# Side-chain swaps in a nanobody against a DUF2158 protein

The starting design is a 117-residue nanobody directed at a DUF2158 domain-containing protein from Pseudomonadaceae. All structures and binding effects described here are computed, not measured.

Target sequence: MHRFVEEKMAKVAPVPCDFILGDTVTVTNGYAVEIQGKKILGFVREIDPEFRPEAFIYLDWDCYWFPVSADKLKLEGRDLTI

Starting nanobody: QVQLAESGGGLVQPGGSLRLSCSASGGIDDDYGAGWYRQAPGKQRELVASIMNLPGIRTNYADSVKGRFTISRDNVEKRVYLEMNNLKPEDTAVYYCNAVVDFLPYWGQGTQVTVSS

The predicted pose of the binder on its target:
């Protein structure tokens, strides 16, 4: 995760998005299984229209290299410290 | 329910090679990610390599294994491989197969790789 964040992630989403860096979210799948308490670490730097263009949000989970789409996320909390 | 099983671990001399295999069963569609992690005694589990779906397969490697390890996948058989060359004692760990299916992670039981003279 160390270099992946620095090399692969952007701090701002490449398309309009209701989520921002550092948001705490719940991830859901098509079977209604939920994983709570994940933070948004960043976003893909640019959309690839040929490869998963809807999946542009990186989370602080074990599979940090696998971006997710916004429709799988629910906002749990937002820390506005600045 | 996705189930993953690793194989191919063992004892090998420094400079040697191993090929790990991960088989997947259950309801996997073609849009999944896969990865290999490792955990040495007293260390945190770390990503070794990851591979994403077609089109435009995307791979990622830990800096410590670049040029020595190759991840690949067989989408027909739902298998993921890690080809490990020029193995070093610091590569000694339990290696875990991982898959992300419908945005949820799944894990295998692990296979031991030991690099020792």

Residues are numbered sequentially along each chain, without an antibody numbering scheme.

The nanobody sits against a target loop running from W61 to V68. From its framework, Y37 hydrogen-bonds to target W65 and the backbone of D62, L47 lies against Y64 and W65, and R45 and D63 form salt bridges with target D62 and R3, respectively. Among its binding loops, CDR1 reaches target R52, CDR2 covers F51 and W65 through P67, and CDR3 extends from C63 toward N29.

Each variant is built on the best design so far, and its swaps are kept only if predicted binding improves.

## S50I

Should S50I be adopted, the target is predicted to be held more tightly. In CDR2, the binder's serine rests against target W65 alone, whereas isoleucine reaches both W65 and F4. Binder A62 also comes into contact with F4. A branched hydrocarbon probably suits these aromatic rings better than a small hydroxyl does. S50I is carried forward.

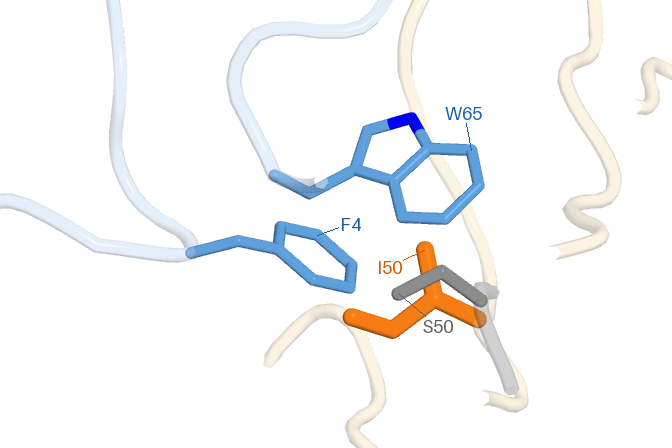
S50I beside target F4 and W65, with the old side chain gray, the new one orange and target residues blue. The close-ups each come from a single predicted structure, whose polar contacts are dashed; a bond that most other predictions lack is treated as absent in the text.

## G33P/M52F

After G33P/M52F, the binder shows a large predicted loss in affinity, and no reliable bound structure emerges. Before the swaps, G33 in CDR1 grazes target W65 and F66, while M52 in CDR2 lies against both and against F51. Proline restricts the backbone and phenylalanine is less adaptable than methionine, so either could spoil the fit.

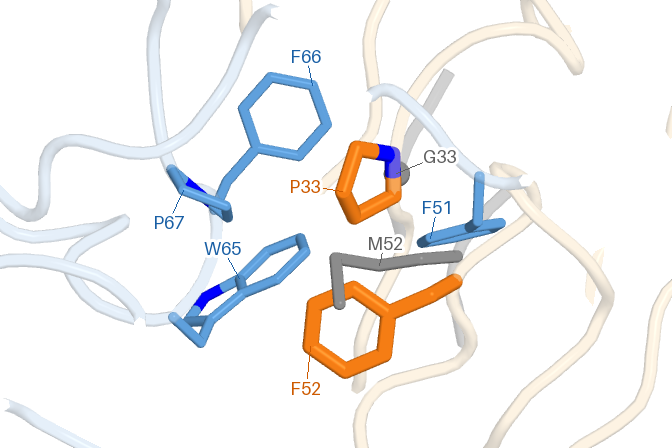
G33P/M52F laid onto the earlier design's pose, with target F51, W65, F66 and P67.

## G33F/N98M

The G33F/N98M variant is predicted to lose much of its affinity, and its placement becomes uncertain. Binder G33 only brushes target W65 and F66, as N98 in CDR3 does C63 and W65. Light contact need not mean spare room: either larger side chain may crowd the target loop.

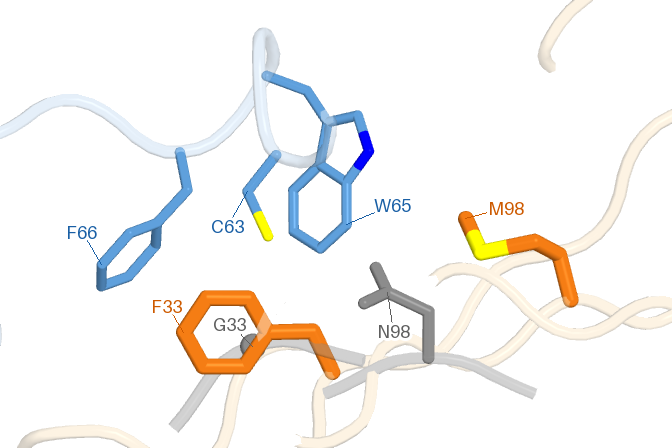
G33F/N98M near target C63, W65 and F66.

## V100L

With V100L, the target is expected to be held far more weakly. The binder's valine, in CDR3, nestles against target C63, W65 and F66, but leucine yields no dependable pose. Both are hydrophobic, so shape is the likely problem: leucine is longer and branches farther from the backbone.

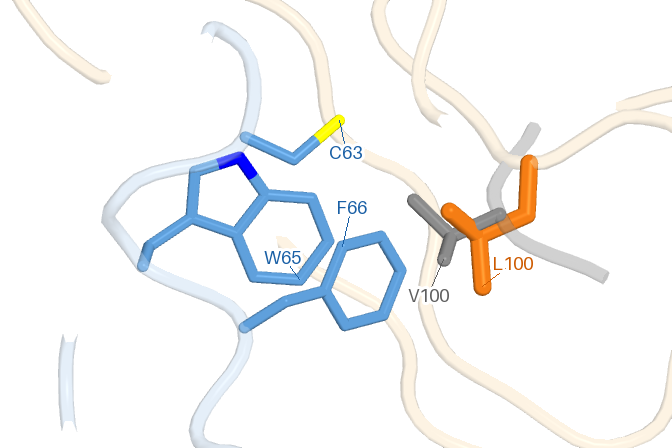
V100L beside target C63, W65 and F66.

## I50W/D102R

After I50W/D102R, computed affinity falls far below that of the best design so far. Binder I50 sits against target F4 and W65, and D102 in CDR3 against N29, while the variant cannot be placed with confidence. Tryptophan may overfill the space that isoleucine occupies, but the longer, oppositely charged arginine could equally be responsible.

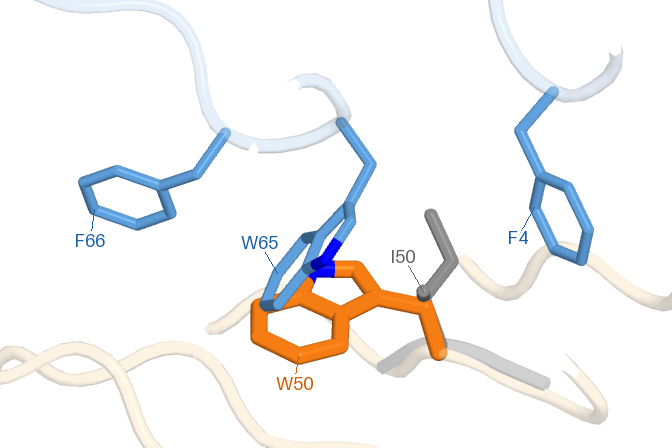
I50W laid onto the earlier design's pose, with target F4, W65 and F66.

## N98T/D102N

The N98T/D102N variant loses affinity in the prediction and has no trustworthy pose. Binder N98 lightly touches target C63 and W65, and D102 leans on N29. Threonine adds a branch next to the backbone, and asparagine removes a charge while preserving shape. The contacts do not reveal which change matters.

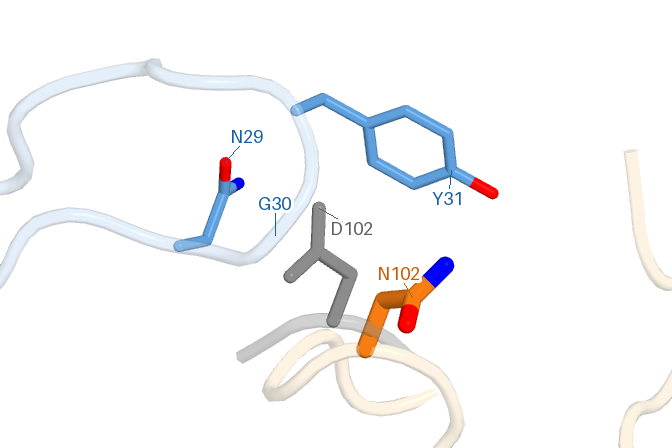
D102N near target N29, G30 and Y31.

## N53Q/R58H

Should N53Q/R58H be adopted, the target is predicted to be held about as tightly. In CDR2, N53 skims target F51 and R52, and glutamine skims only F51. Histidine preserves binder R58's contact with F51 but gives up its salt bridge to target D48. That bridge appears dispensable, perhaps because water competes for both charges. Neither swap is kept.

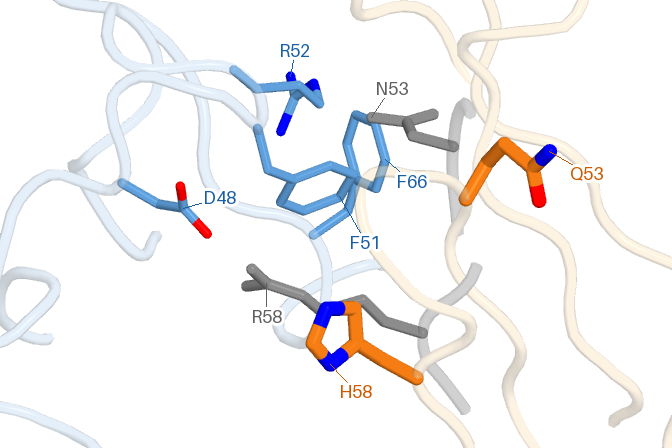
N53Q/R58H with target D48, F51, R52 and F66.

## V101M/L104Y

After V101M/L104Y, the binder shows a predicted gain in affinity. Both positions lie in CDR3, and neither valine nor methionine at 101 makes lasting contact with the target here. L104 rests on target N29, V33 and I35, whereas tyrosine moves to Y31, where contact between aromatic rings may help.

Elsewhere, binder D31 settles against target R52, L54 against F51 and V100 against W61, while F103 leaves F66 and K72. With so much readjustment, the gain belongs to the pair, and both swaps are carried forward.

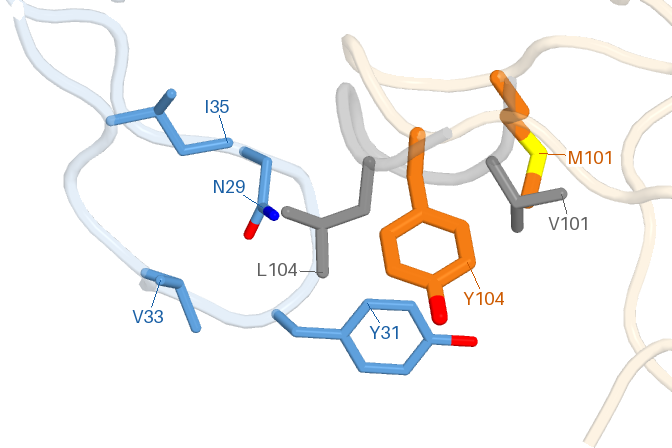
V101M/L104Y with target N29, Y31, V33 and I35.

## G33P/Y106G

The G33P/Y106G variant is expected to lose affinity heavily, and no convincing complex is found. Glycine removes the side chain with which Y106, in CDR3, hydrogen-bonds to target Y31, while proline stiffens the binder beside target W65 and F66. Every variant replacing G33 fares badly, which suggests a tight spot, although each also carries another swap.

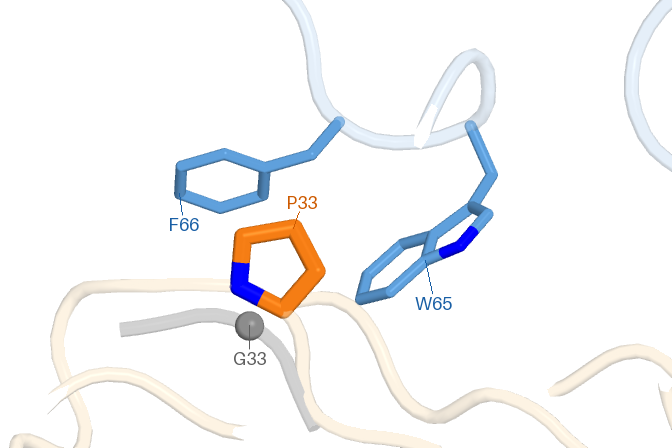
G33P laid onto the earlier design's pose, with target W65 and F66.

## M52K

With M52K, the modelled hold on the target is far weaker. The binder's methionine lies across target W65 and F66, and lysine gives no reliable pose. Lysine is similarly long and flexible, but bringing its charge against these rings probably means shedding water without finding a compensating partner.

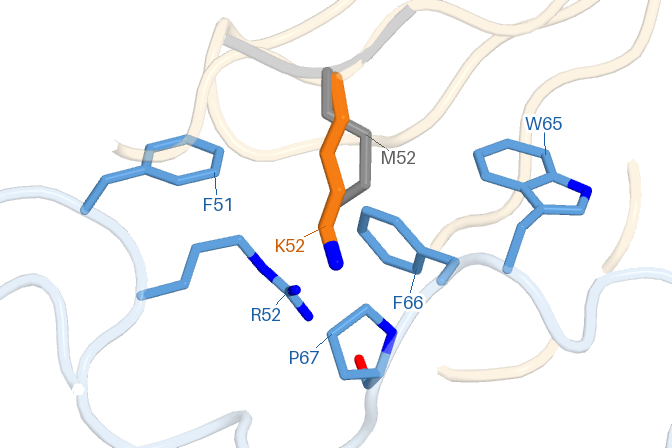
M52K laid onto the earlier design's pose, with target F51, R52, W65, F66 and P67.

## A34V/V100L

After A34V/V100L, predicted affinity drops steeply and the binding position is unresolved. A34 in CDR1 makes only glancing contact with target W65, while binder V100 fits against W61, C63, W65 and F66. V100L is already damaging alone and could account for the loss, so little can be concluded about A34V.

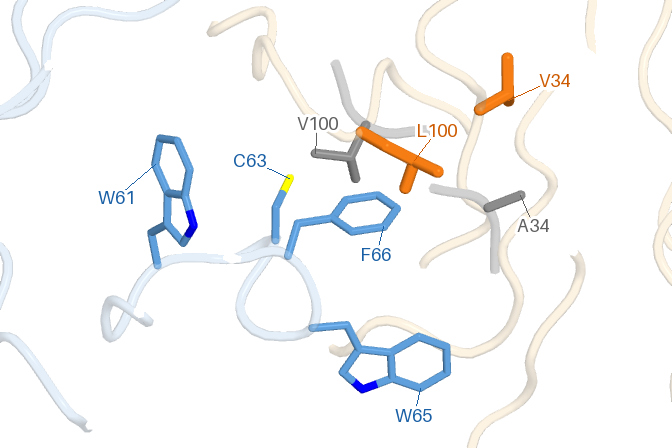
A34V/V100L with target W61, C63, W65 and F66.

## D31F

The D31F variant suffers a large predicted loss of affinity. In CDR1, the aspartate lies against target R52 and forms a salt bridge with it, whereas phenylalanine leaves the pose in doubt. The swap removes a charge and adds a bulky nonpolar ring, and this variant alone cannot separate those effects.

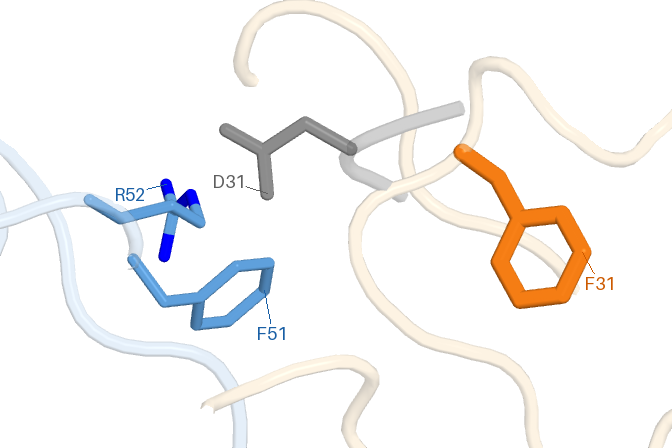
D31F laid onto the earlier design's pose, with target F51 and R52.

## D31N/A34Y

Should D31N/A34Y be adopted, the target is predicted to be held more tightly. Binder N31 stays against target R52 without the salt bridge, and Y34, like the alanine it replaces, just grazes W65. Binder L54 loses contact with target F51, and F103 with V68.

These contacts do not explain the gain, and neither swap is tested alone. The result does suggest that the trouble with D31F lies in bulk or lost polarity more than in lost charge. Both swaps are carried forward.

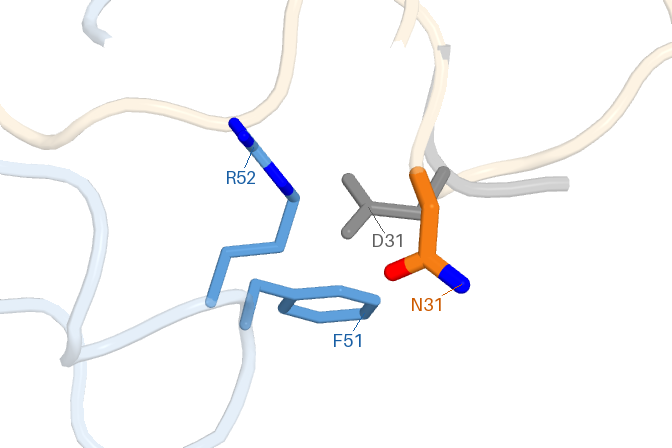
D31N beside target F51 and R52.

## Y106W

After Y106W, computed affinity is about level with the best design so far. The binder's tyrosine both hydrogen-bonds to target Y31 and lies against it, while tryptophan keeps only the packing. A broad aromatic surface may be enough here. The design retains Y106.

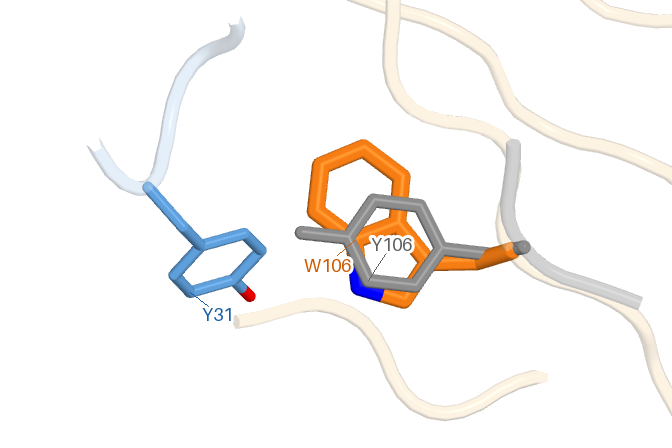
Y106W beside target Y31.

## P55G

The P55G variant roughly keeps its predicted affinity. Proline in CDR2 rests on target E46 and D48, and glycine retains just a light touch on D48. A nonpolar ring probably gains little from these acidic residues. With no improvement, the proline stays.

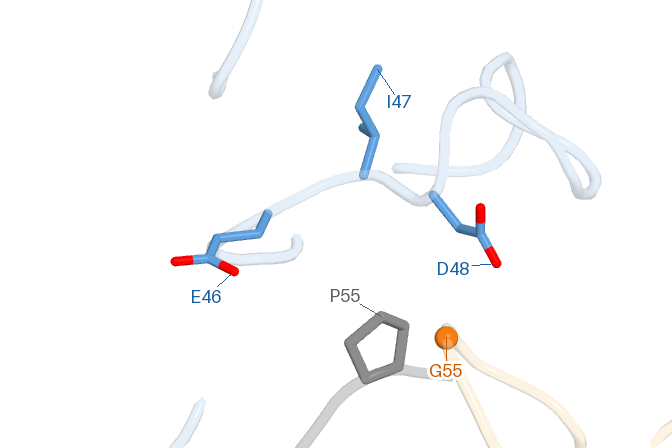
P55G near target E46, I47 and D48.

## M101D/F103V

With M101D/F103V, the target is expected to be held far more weakly, and no pose is credible. In the best design so far, binder M101 lies against target R52, and F103 in CDR3 sits among V27, N29, I35, K38, L59 and W61. Valine probably underfills that largely hydrophobic site. Aspartate could in principle pair with R52, but its own effect cannot be separated out.

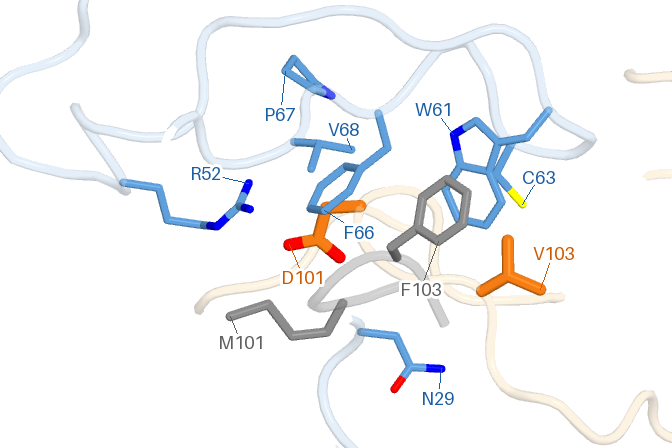
M101D/F103V laid onto the earlier design's pose, with target residues including N29, R52, W61 and F66.

## Y104R

After Y104R, the binder shows a predicted loss in affinity. Arginine still lies against target Y31, as tyrosine does, but binder Y106 no longer packs against that ring. Tyrosine at 104 may help organize an aromatic cluster that a flexible, charged side chain supports less well.

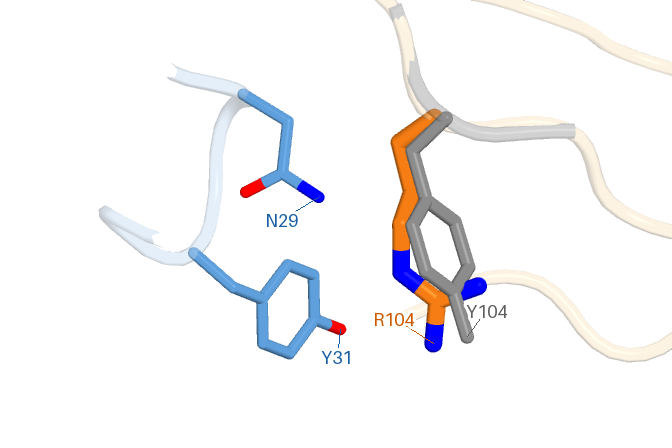
Y104R beside target N29 and Y31.

## F103G

The F103G variant is predicted to lose affinity sharply and cannot be confidently positioned. Glycine removes the ring that contacts target V27, N29, I35, K38, L59 and W61, and may loosen CDR3 too. This single swap supports the idea that binder F103 is an anchor, consistent with the result for M101D/F103V.

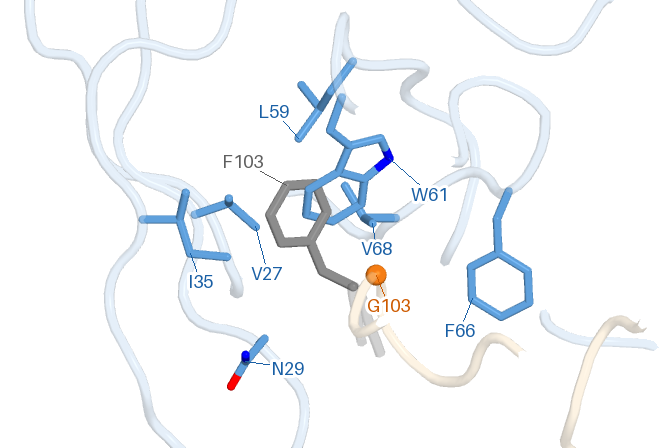
F103G with target residues including V27, I35, L59 and W61.

## L54R/Y106H

Should L54R/Y106H be adopted, the predicted hold on the target is far weaker. L54 in CDR2 lies against target V44 and P67, whereas arginine merely brushes F51. Histidine at binder position 106 loses tyrosine's hold on target Y31.

The whole nanobody shifts. Its Y37 trades hydrogen bonds to target W65 and the D62 backbone for simple contact with D62, and its L47 leaves F4. Binder I50 now reaches target F66, and D102 hydrogen-bonds to the G30 backbone, but these apparently do not compensate. Either swap could drive the shift.

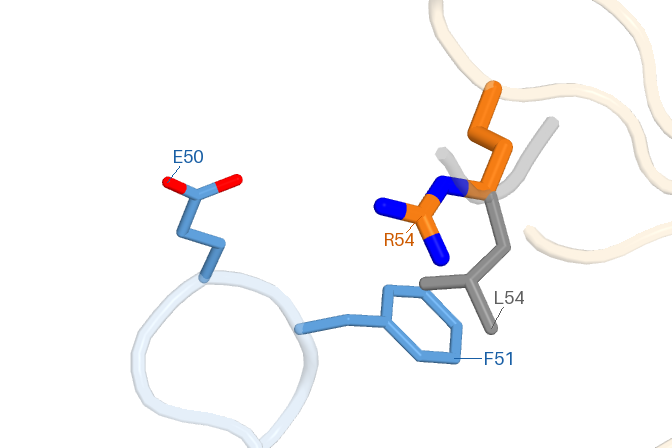
L54R with the old binder laid onto the new pose, showing target E50 and F51.

## The final design

The best design overall combines D31N/A34Y/S50I/V101M/L104Y. It is predicted to bind far better than the starting nanobody, and its interface is modelled with confidence.

Final nanobody: QVQLAESGGGLVQPGGSLRLSCSASGGIDDNYGYGWYRQAPGKQRELVAIIMNLPGIRTNYADSVKGRFTISRDNVEKRVYLEMNNLKPEDTAVYYCNAVMDFYPYWGQGTQVTVSS

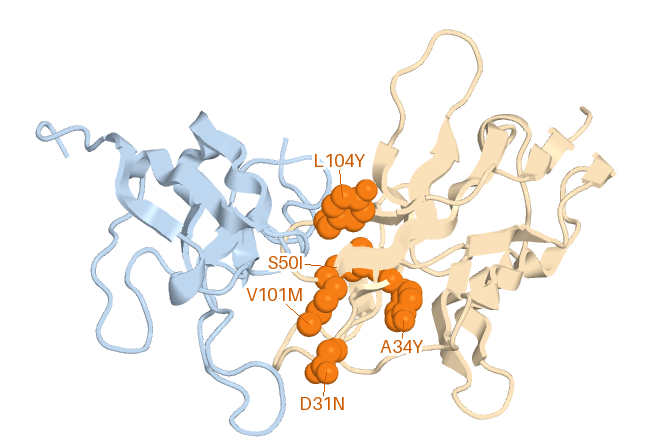
The final complex, with the target pale blue, the binder pale orange and side chains that differ from the start as orange spheres.

## What this target wants from a binder

The predictions favor closely fitted hydrophobic side chains around the target's W65 loop: isoleucine at binder position 50, reaching across to F4, methionine at 52 and valine at 100. Binder Y37, R45 and L47 also hold this loop in the model, though they are never swapped.

They also favor a large hydrophobic ring at binder position 103, against the target's strands and W61, and aromatics facing target Y31: tyrosine at 104 and tyrosine or tryptophan at 106. Beside target R52, binder position 31 appears to suit a small polar residue, charged or not. M101 and Y34 belong to favorable pairs, with their individual contributions unknown. Positions 53, 55 and 58 tolerate the swaps tried.

The predictions argue against leucine at binder position 100, lysine at 52, phenylalanine at 31, arginine at 104 and shrinking F103. Keeping G33, L54, N98 and D102 is prudent, although the evidence there comes only from paired swaps.